# Designing a minibinder for a Corynebacterium DUF3052 protein

A phenylalanine sits on a loop near the start of our target, a DUF3052 domain-containing protein from Corynebacterium, with side chains from two binder helices gathered around it. The binder is an 80-residue, three-helix miniprotein.

Target sequence: MSTSGEERGRFDAKKCTVDVKILCMTSTTSSEGTQRVTGFAAKLGIEEGQIALELGWDEDCDSTISESIEDVLGEDFLEEETDELCDLVLLWWRAEDGDLVDGLVDATRPLGDSGRIWLLTPGAGKPGNLEPGEISESAQLAGLVQTKAERLGEWQGSCLVARGYTKKP

Starting binder: NEEEEEEIIEDVEEFMEQTLREALEMGMSADQIREAYRMIREKVIEQLKEDLGITDKKFIKRVYQMMRRTLREILKELEQ

Predicted structure:
Amino acid sequence: MSTSGEERGRFDAKKCTVDVKILCMTSTTSSEGTQRVTGFAAKLGIEEGQIALELGWDEDCDSTISESIEDVLGEDFLEEETDELCDLVLLWWRAEDGDLVDGLVDATRPLGDSGRIWLLTPGAGKPGNLEPGEISESAQLAGLVQTKAERLGEWQGSCLVARGYTKKP
Amino acid sequence: NEEEEEEIIEDVEEFMEQTLREALEMGMSADQIREAYRMIREKVIEQLKEDLGITDKKFIKRVYQMMRRTLREILKELEQ
């Protein structure tokens, strides 16, 4: 039976309640968890004040990557309907999402002159993985060049910039 | 339907904000607030799927995005 259009009842907050007082009293401060999360932002070259857009999100995404990015940015990712030009476009993509060239062309549209795309794809052996050759070939067809690759937990990151991109002298 | 979805989102948003704000007012660190957020997020998604029977990925994404935005708003207050 597919999902019904009938009323399913309402959210019951009591079932999700966490005793914050107990968490505060029993929680030991741990820098180890924070260091693990901030490691993603460092790998992606995130700097405070950068303007970022997240595209292609789905349930399979690793939310800790997005959280670590926003922690360093100091700002939220923009809404997908934004007109703002971005320093960073974070693009989540799986093989089943379609033609990667089309996805990259779409991701380039909100990209500022000095911006970059971080393409996040499932890691080797995971459903939806794309081979490195396919990524580099698709980037070239979209007018982009891969400058870096990073492992991000069970995801892979490919940093892509516009072909002909040059930093200011 | 859209009305039911919006009611669920509003209820989750109110709950998430109230819970995380309580944590903020108790003086919890950003790390502690993130841990509370992740625990609550897991419980929320479990209820949506198990009790409310929701499997629509687009709706789940909306709930995820709203919860993450709520966390950021609370954490921004910690910085101020």

That phenylalanine is the target's F11. Every structure and every verdict on binding here comes from computation, not measurement. Each mutant is made from, and compared with, the working design, meaning the best one so far.

1. How would E4K, Q32K and K49Y change the interaction with the target? They likely wouldn't change its predicted strength, so the starting design stays. On binder helix 1, K4 reaches target G9. On helix 2, K32 gains hydrogen bonds to target L23 and T26, while Y49 touches target E59 without the lysine's salt bridge. Binder D31 also loses its hydrogen bond to target T34, so gains and losses may cancel.

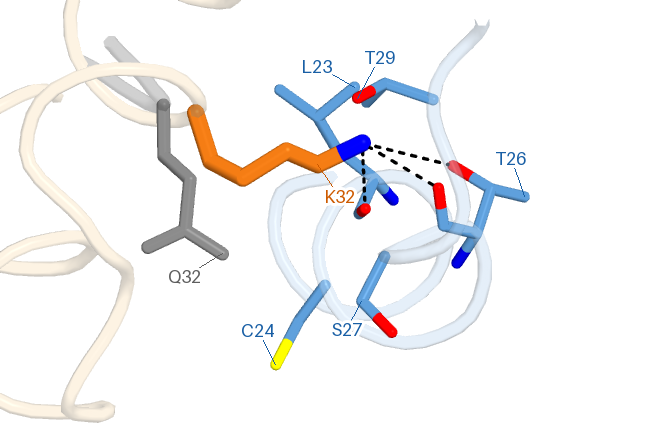
Q32K is shown with the old side chain in gray, the new one in orange, and target L23, C24, T26, S27 and T29 in blue. These views use one predicted model apiece and draw its polar contacts as dashes; the text goes by what most predictions agree on, which may be fewer bonds.

2. What happens when the binder carries E22Y, Q47M and L52P? Predicted binding deteriorates sharply, and the mutant is dropped. Originally, binder E22 rests on target V20, binder Q47 meets target F11 and D12, and binder L52 covers target G9 and R10. The mutant cannot be placed reliably. Proline may disrupt helix 2, though its effect is not separated from the others.

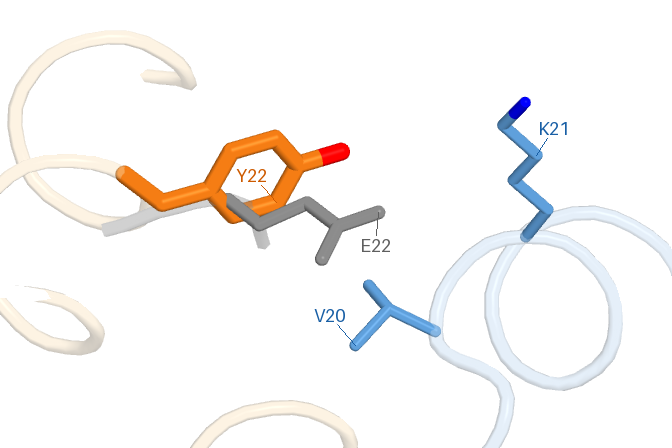
E22Y is shown near target V20 and K21, with the mutant laid onto the earlier design's pose.

3. Following Y64E, how does the binder compare with the working design? It is predicted to bind far better, and becomes the working design. Both side chains at this helix 3 position lie against target W57. Binder K61 gains contact with target E54, while binder R41 loses its hydrogen bond to target S63 and salt bridge to E67. These contacts do not explain so large a gain.

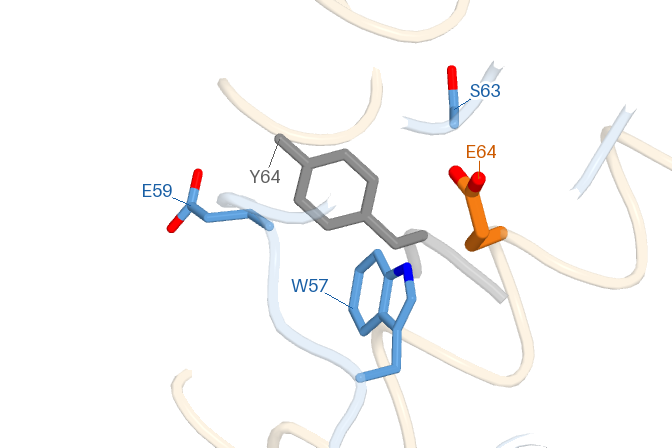
Y64E is shown with target W57, E59 and S63.

4. If a colleague asks whether R41Q binds more strongly or more poorly, what should we say? More poorly, by prediction, so arginine stays. On helix 2, it now only grazes target W57 and S63, and glutamine merely brushes S63. Binder L52 gains a backbone hydrogen bond to target R8. Perhaps the positive charge matters near this acidic surface even without a salt bridge.

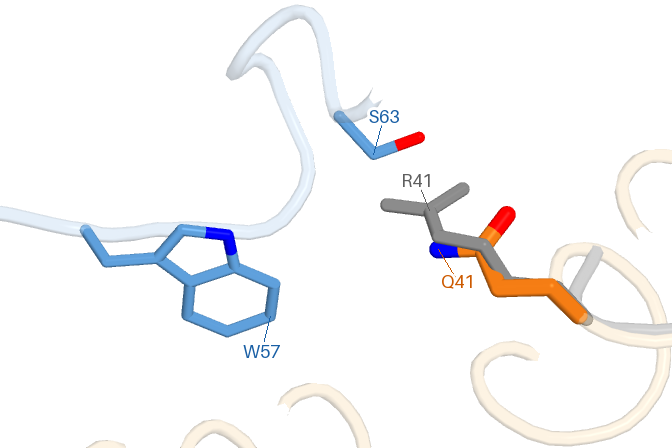
R41Q is shown with target W57 and S63.

5. Are F15H, Q47F and K49R an upgrade? They are more of a sidegrade in predicted binding, and are not kept. On helix 1, H15 trades contact with target T17 for a hydrogen bond to the target's C16 backbone. On helix 2, F47 loses the hydrogen bond to target D12 but spreads onto target R10, K15 and C16. Binder R49 preserves the salt bridge to target E59.

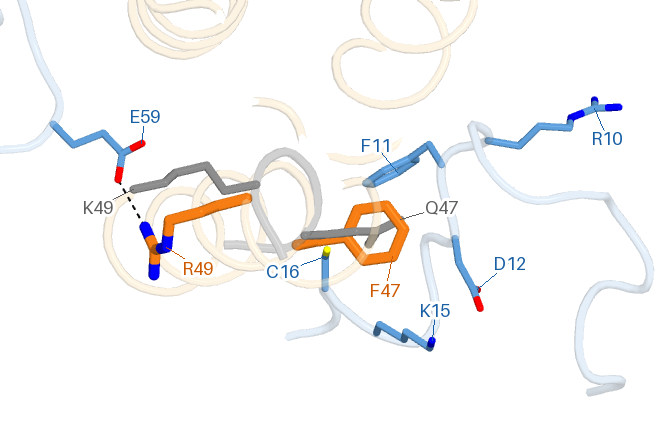
Q47F and K49R are shown with target R10, F11, D12, K15, C16 and E59.

6. Does L71F make this a better binder? No, it is predicted to make a much worse one, so leucine stays. The helix 3 leucine skims target E67, whereas phenylalanine finds no lasting contact, and binder R68 loses touch with target S66. The larger ring may disturb how the helix sits.

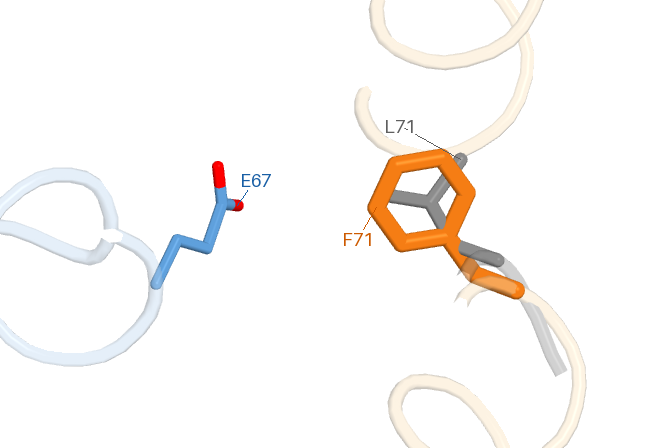
L71F is shown with target E67.

7. How would M26L, R38H and M39Q change the interaction? They are predicted to strengthen it greatly, and all three are carried forward. On helix 1, L26 keeps the contacts with target V20 and K21. On helix 2, H38 replaces a salt bridge to target E67 with a hydrogen bond and packing, while Q39 loosens contact with target L23. Binder A23 now meets target V20, and binder K43 hydrogen-bonds to the target's T17 backbone. The helices may settle more snugly, but no single substitution can claim the credit.

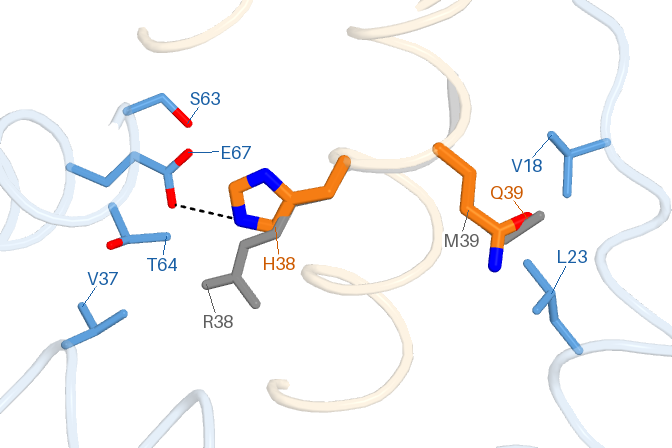
R38H and M39Q are shown with target V18, L23, V37, S63, T64 and E67.

8. What happens when the binder carries F15Y, H38R and R72Y? Predicted binding falls steeply, and the working design stands. Beforehand, binder F15 nestles among target F11, A13, C16 and T17, and binder H38 bonds to target E67. On helix 3, R72 forms salt bridges with target E70 and D76. Tyrosine cannot supply that charge, a plausible cost, but the mutant yields no trustworthy complex to inspect.

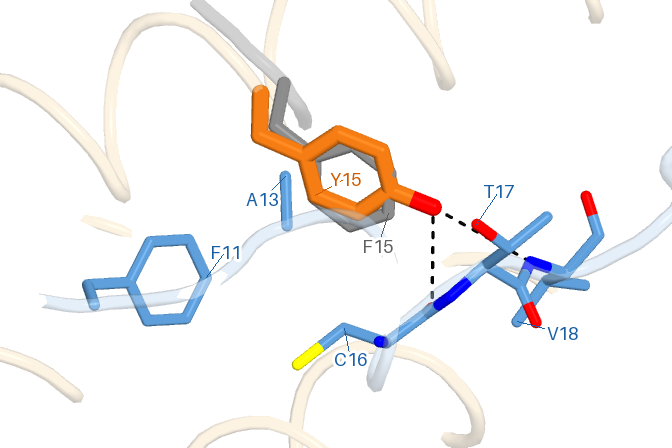
F15Y is shown with target F11, A13, C16, T17 and V18.

9. Following Q32M, R34N and R41N, how does the binder compare? It is expected to bind far worse, and is set aside. In the working design's helix 2, Q32 hydrogen-bonds to the target's C24 backbone, R34 pairs with target E67 and D71, and R41 touches target S63. The mutant's placement is uncertain, but removing two positive charges beside an acidic helix may be costly.

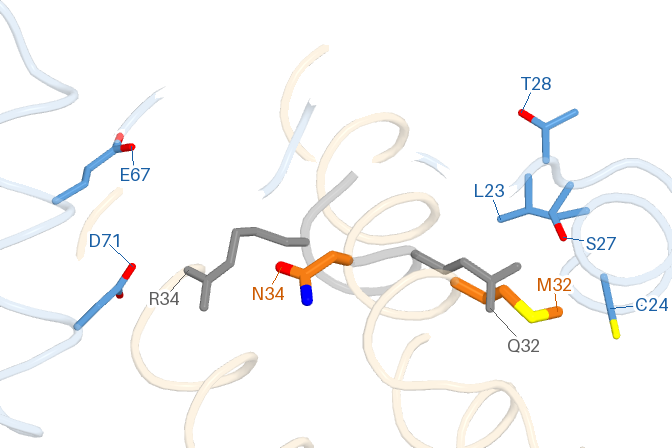
Q32M and R34N are shown with target L23, C24, S27, T28, E67 and D71.

10. What should we tell a colleague wondering about E2P? Predicted binding is comparable, and the substitution is not kept. Neither residue holds a contact with the target. Proline is often tolerated in a helix's first turn, which may explain its mildness at the start of helix 1.

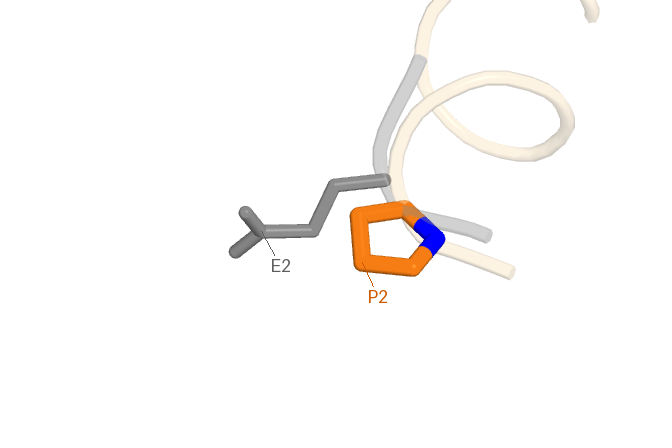
E2P is shown with no target residue close enough to draw.

11. Is E5D an upgrade? No, it is a predicted sidegrade, so glutamate stays. Aspartate shortens this helix 1 side chain while preserving its charge, and neither version steadily engages the target.

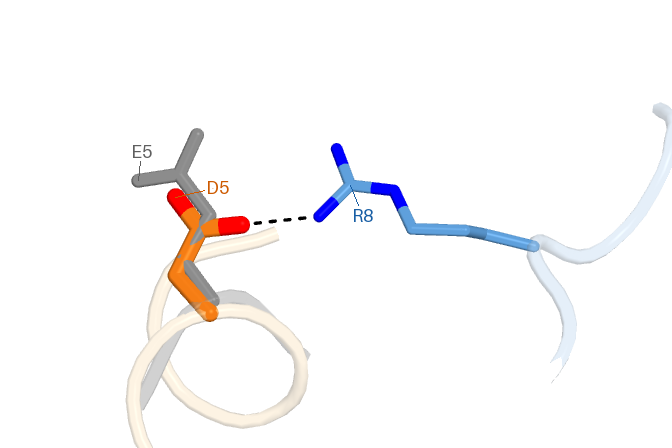
E5D is shown with target R8.

12. Does Q47F alone make a better binder? No, predicted binding is about the same, and the working design is unchanged. Glutamine touches target F11 and D12 and hydrogen-bonds to the latter's backbone. Phenylalanine gives up that bond while adding target R10, K15 and C16. Broader packing seems to roughly repay the lost polar contact.

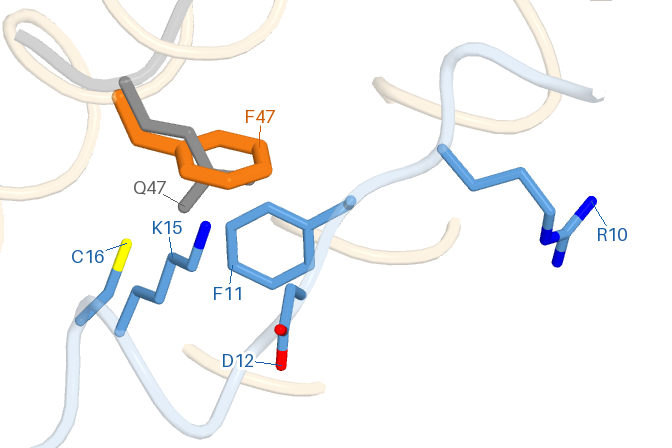
Q47F is shown with target R10, F11, D12, K15 and C16.

13. How would F15H, Y37F and Q47F change the interaction? They are predicted to strengthen it, and all three enter the working design. Binder H15 again bonds to the target's C16 backbone, and binder F47 spreads over the target's F11 loop. On helix 2, F37 presses against target E67, which tyrosine only skimmed. Binder E35 and L71 gain contacts with target L23 and E67 respectively, though binder R72 loses its salt bridge to target E70. Y37F is a tempting explanation, since the other two appeared in neutral mutants, but it is not tested alone.

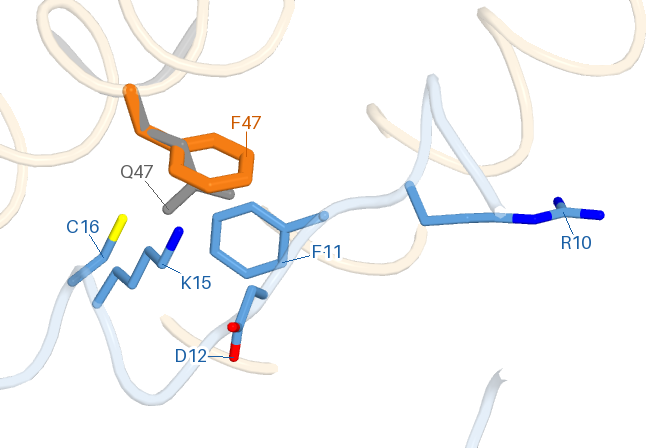
Q47F is shown in this combination beside target R10, F11, D12, K15 and C16.

14. What happens when the binder carries V44I, E64Y and R68N? Predicted binding deteriorates greatly, and none is kept. On helix 2, I44 retains contact with target F11 and C16. Binder Y64 stays against target W57 and adds a hydrogen bond to target S63. On helix 3, N68 forfeits arginine's salt bridges to target E54 and E70, although binder R41 and R72 regain bridges of their own. Losing R68 and undoing the favorable Y64E could both contribute.

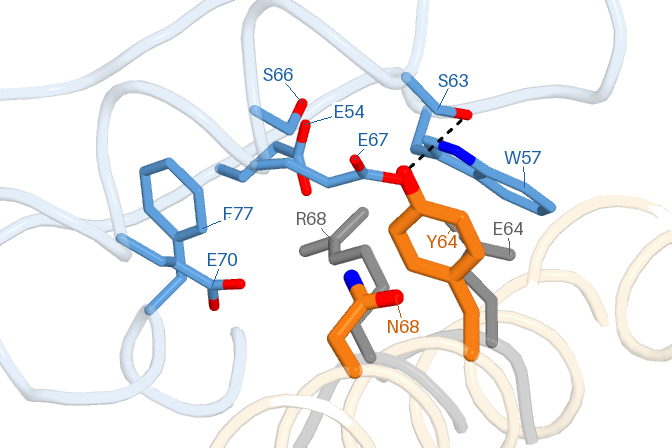
R68N and E64Y are shown with target E54, W57, S63, S66, E67, E70 and F77.

15. Following Q32L, E35K and R72S, how does the binder compare? It is modelled to bind worse, and is dropped. Binder L32 cannot make glutamine's hydrogen bonds to the backbone of target C24 and S27, while K35, also on helix 2, still touches target L23. Binder S72 loses the salt bridge to target D76 and packing against target E70, G74 and E75. Either lost anchor could explain the decline.

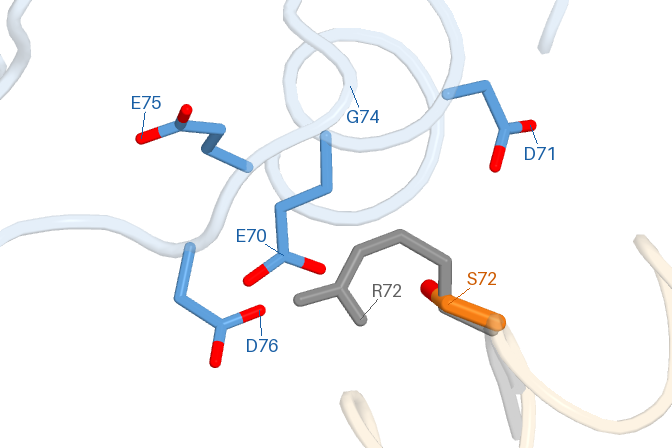
R72S is shown with target E70, D71, G74, E75 and D76.

16. Should a colleague expect stronger or poorer binding from K76L? Neither, as predicted binding is comparable, and lysine stays. Leucine removes a hydrogen bond from helix 3 to the target's G74 backbone and makes no stable replacement, suggesting that this bond contributes little.

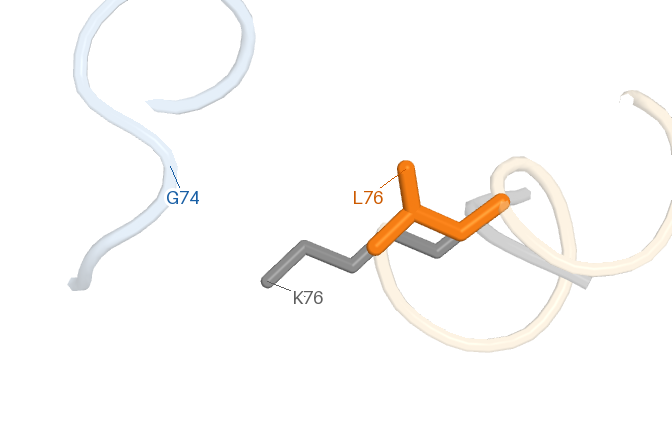
K76L is shown with target G74.

17. Are H15F, A36V and I60L an upgrade? They amount to a predicted sidegrade, and are not adopted. Binder F15 exchanges the hydrogen bond to target C16 for contact with target T17. On helix 2, V36 stays at the fringe of target V18 and L23, and on helix 3, L60 keeps contact with target W57. Gains and losses elsewhere appear to balance.

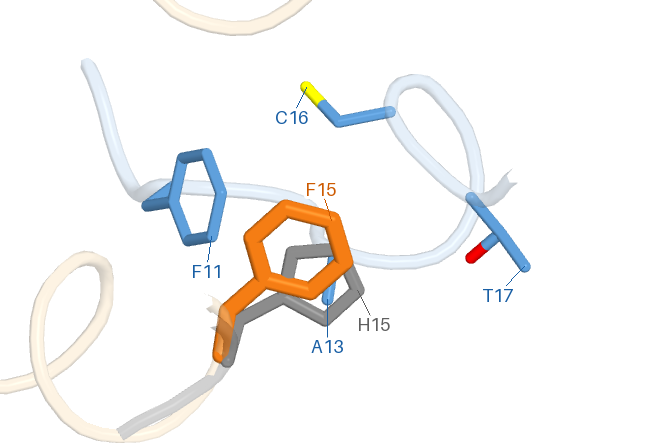
H15F is shown with target F11, A13, C16 and T17.

18. Do E7R, H15F and E46A make a better binder? No, predicted binding is much the same, and the working design stays. Binder positions 7 and 46, on helices 1 and 2, have no lasting target contact before or after. Binder F15 again trades a hydrogen bond for packing, suggesting that either ring suits this spot.

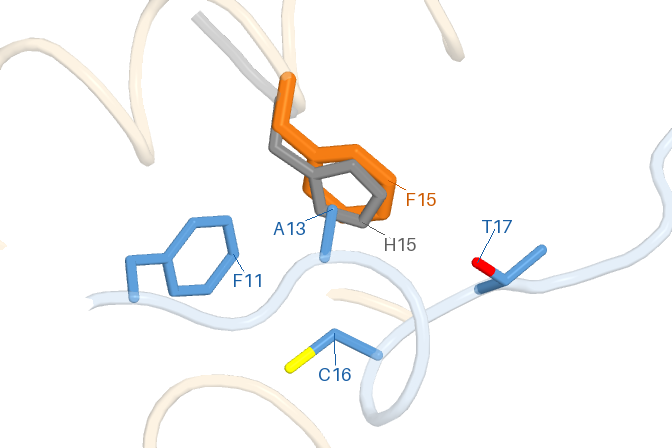
H15F is shown in this combination beside target F11, A13, C16 and T17.

The best design overall is mutant 13, which is predicted to bind far better than the start and has a confidently modelled interface. It carries F15H, M26L, Y37F, R38H, M39Q, Q47F and Y64E.

Final binder: NEEEEEEIIEDVEEHMEQTLREALELGMSADQIREAFHQIREKVIEFLKEDLGITDKKFIKRVEQMMRRTLREILKELEQ

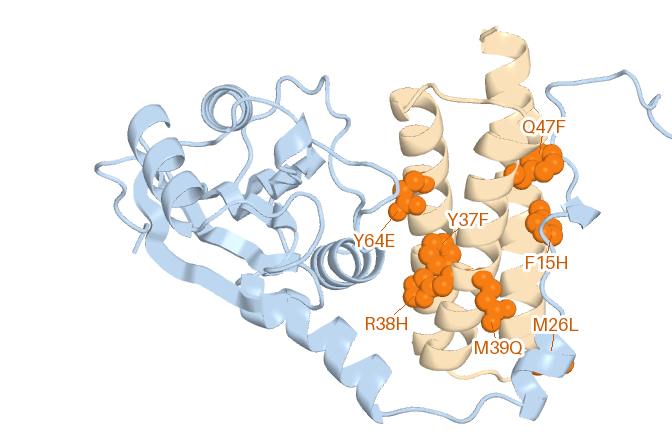
The final complex is shown with the target in pale blue, the binder in pale orange, and side chains that differ from the start as orange spheres.

What does this target want? Around its F11 loop, the predictions favor a close-packed cover: valines at binder positions 12 and 44, histidine or phenylalanine at 15, phenylalanine or glutamine at 47, and leucine at 52. Nonpolar binder L26 and M28 cover the target's V20 to C24 stretch, where binder Q32 adds hydrogen bonds to the target backbone.

Along the target's acidic face, the predictions favor arginines at binder positions 34, 41, 68 and 72, although only 41 is tested alone. They also favor H38 and F37 against target E67 and Q39 beside target V18, each introduced as part of a group. Positive charge is not a universal answer, since the clearest single gain comes from glutamate replacing tyrosine at binder position 64, next to target W57.

The predictions argue against stripping those arginines, placing phenylalanine at 71 or tyrosine at 64, and, less certainly, putting proline at 52. The substitutions tried at peripheral binder positions 2, 5 and 76 make little predicted difference.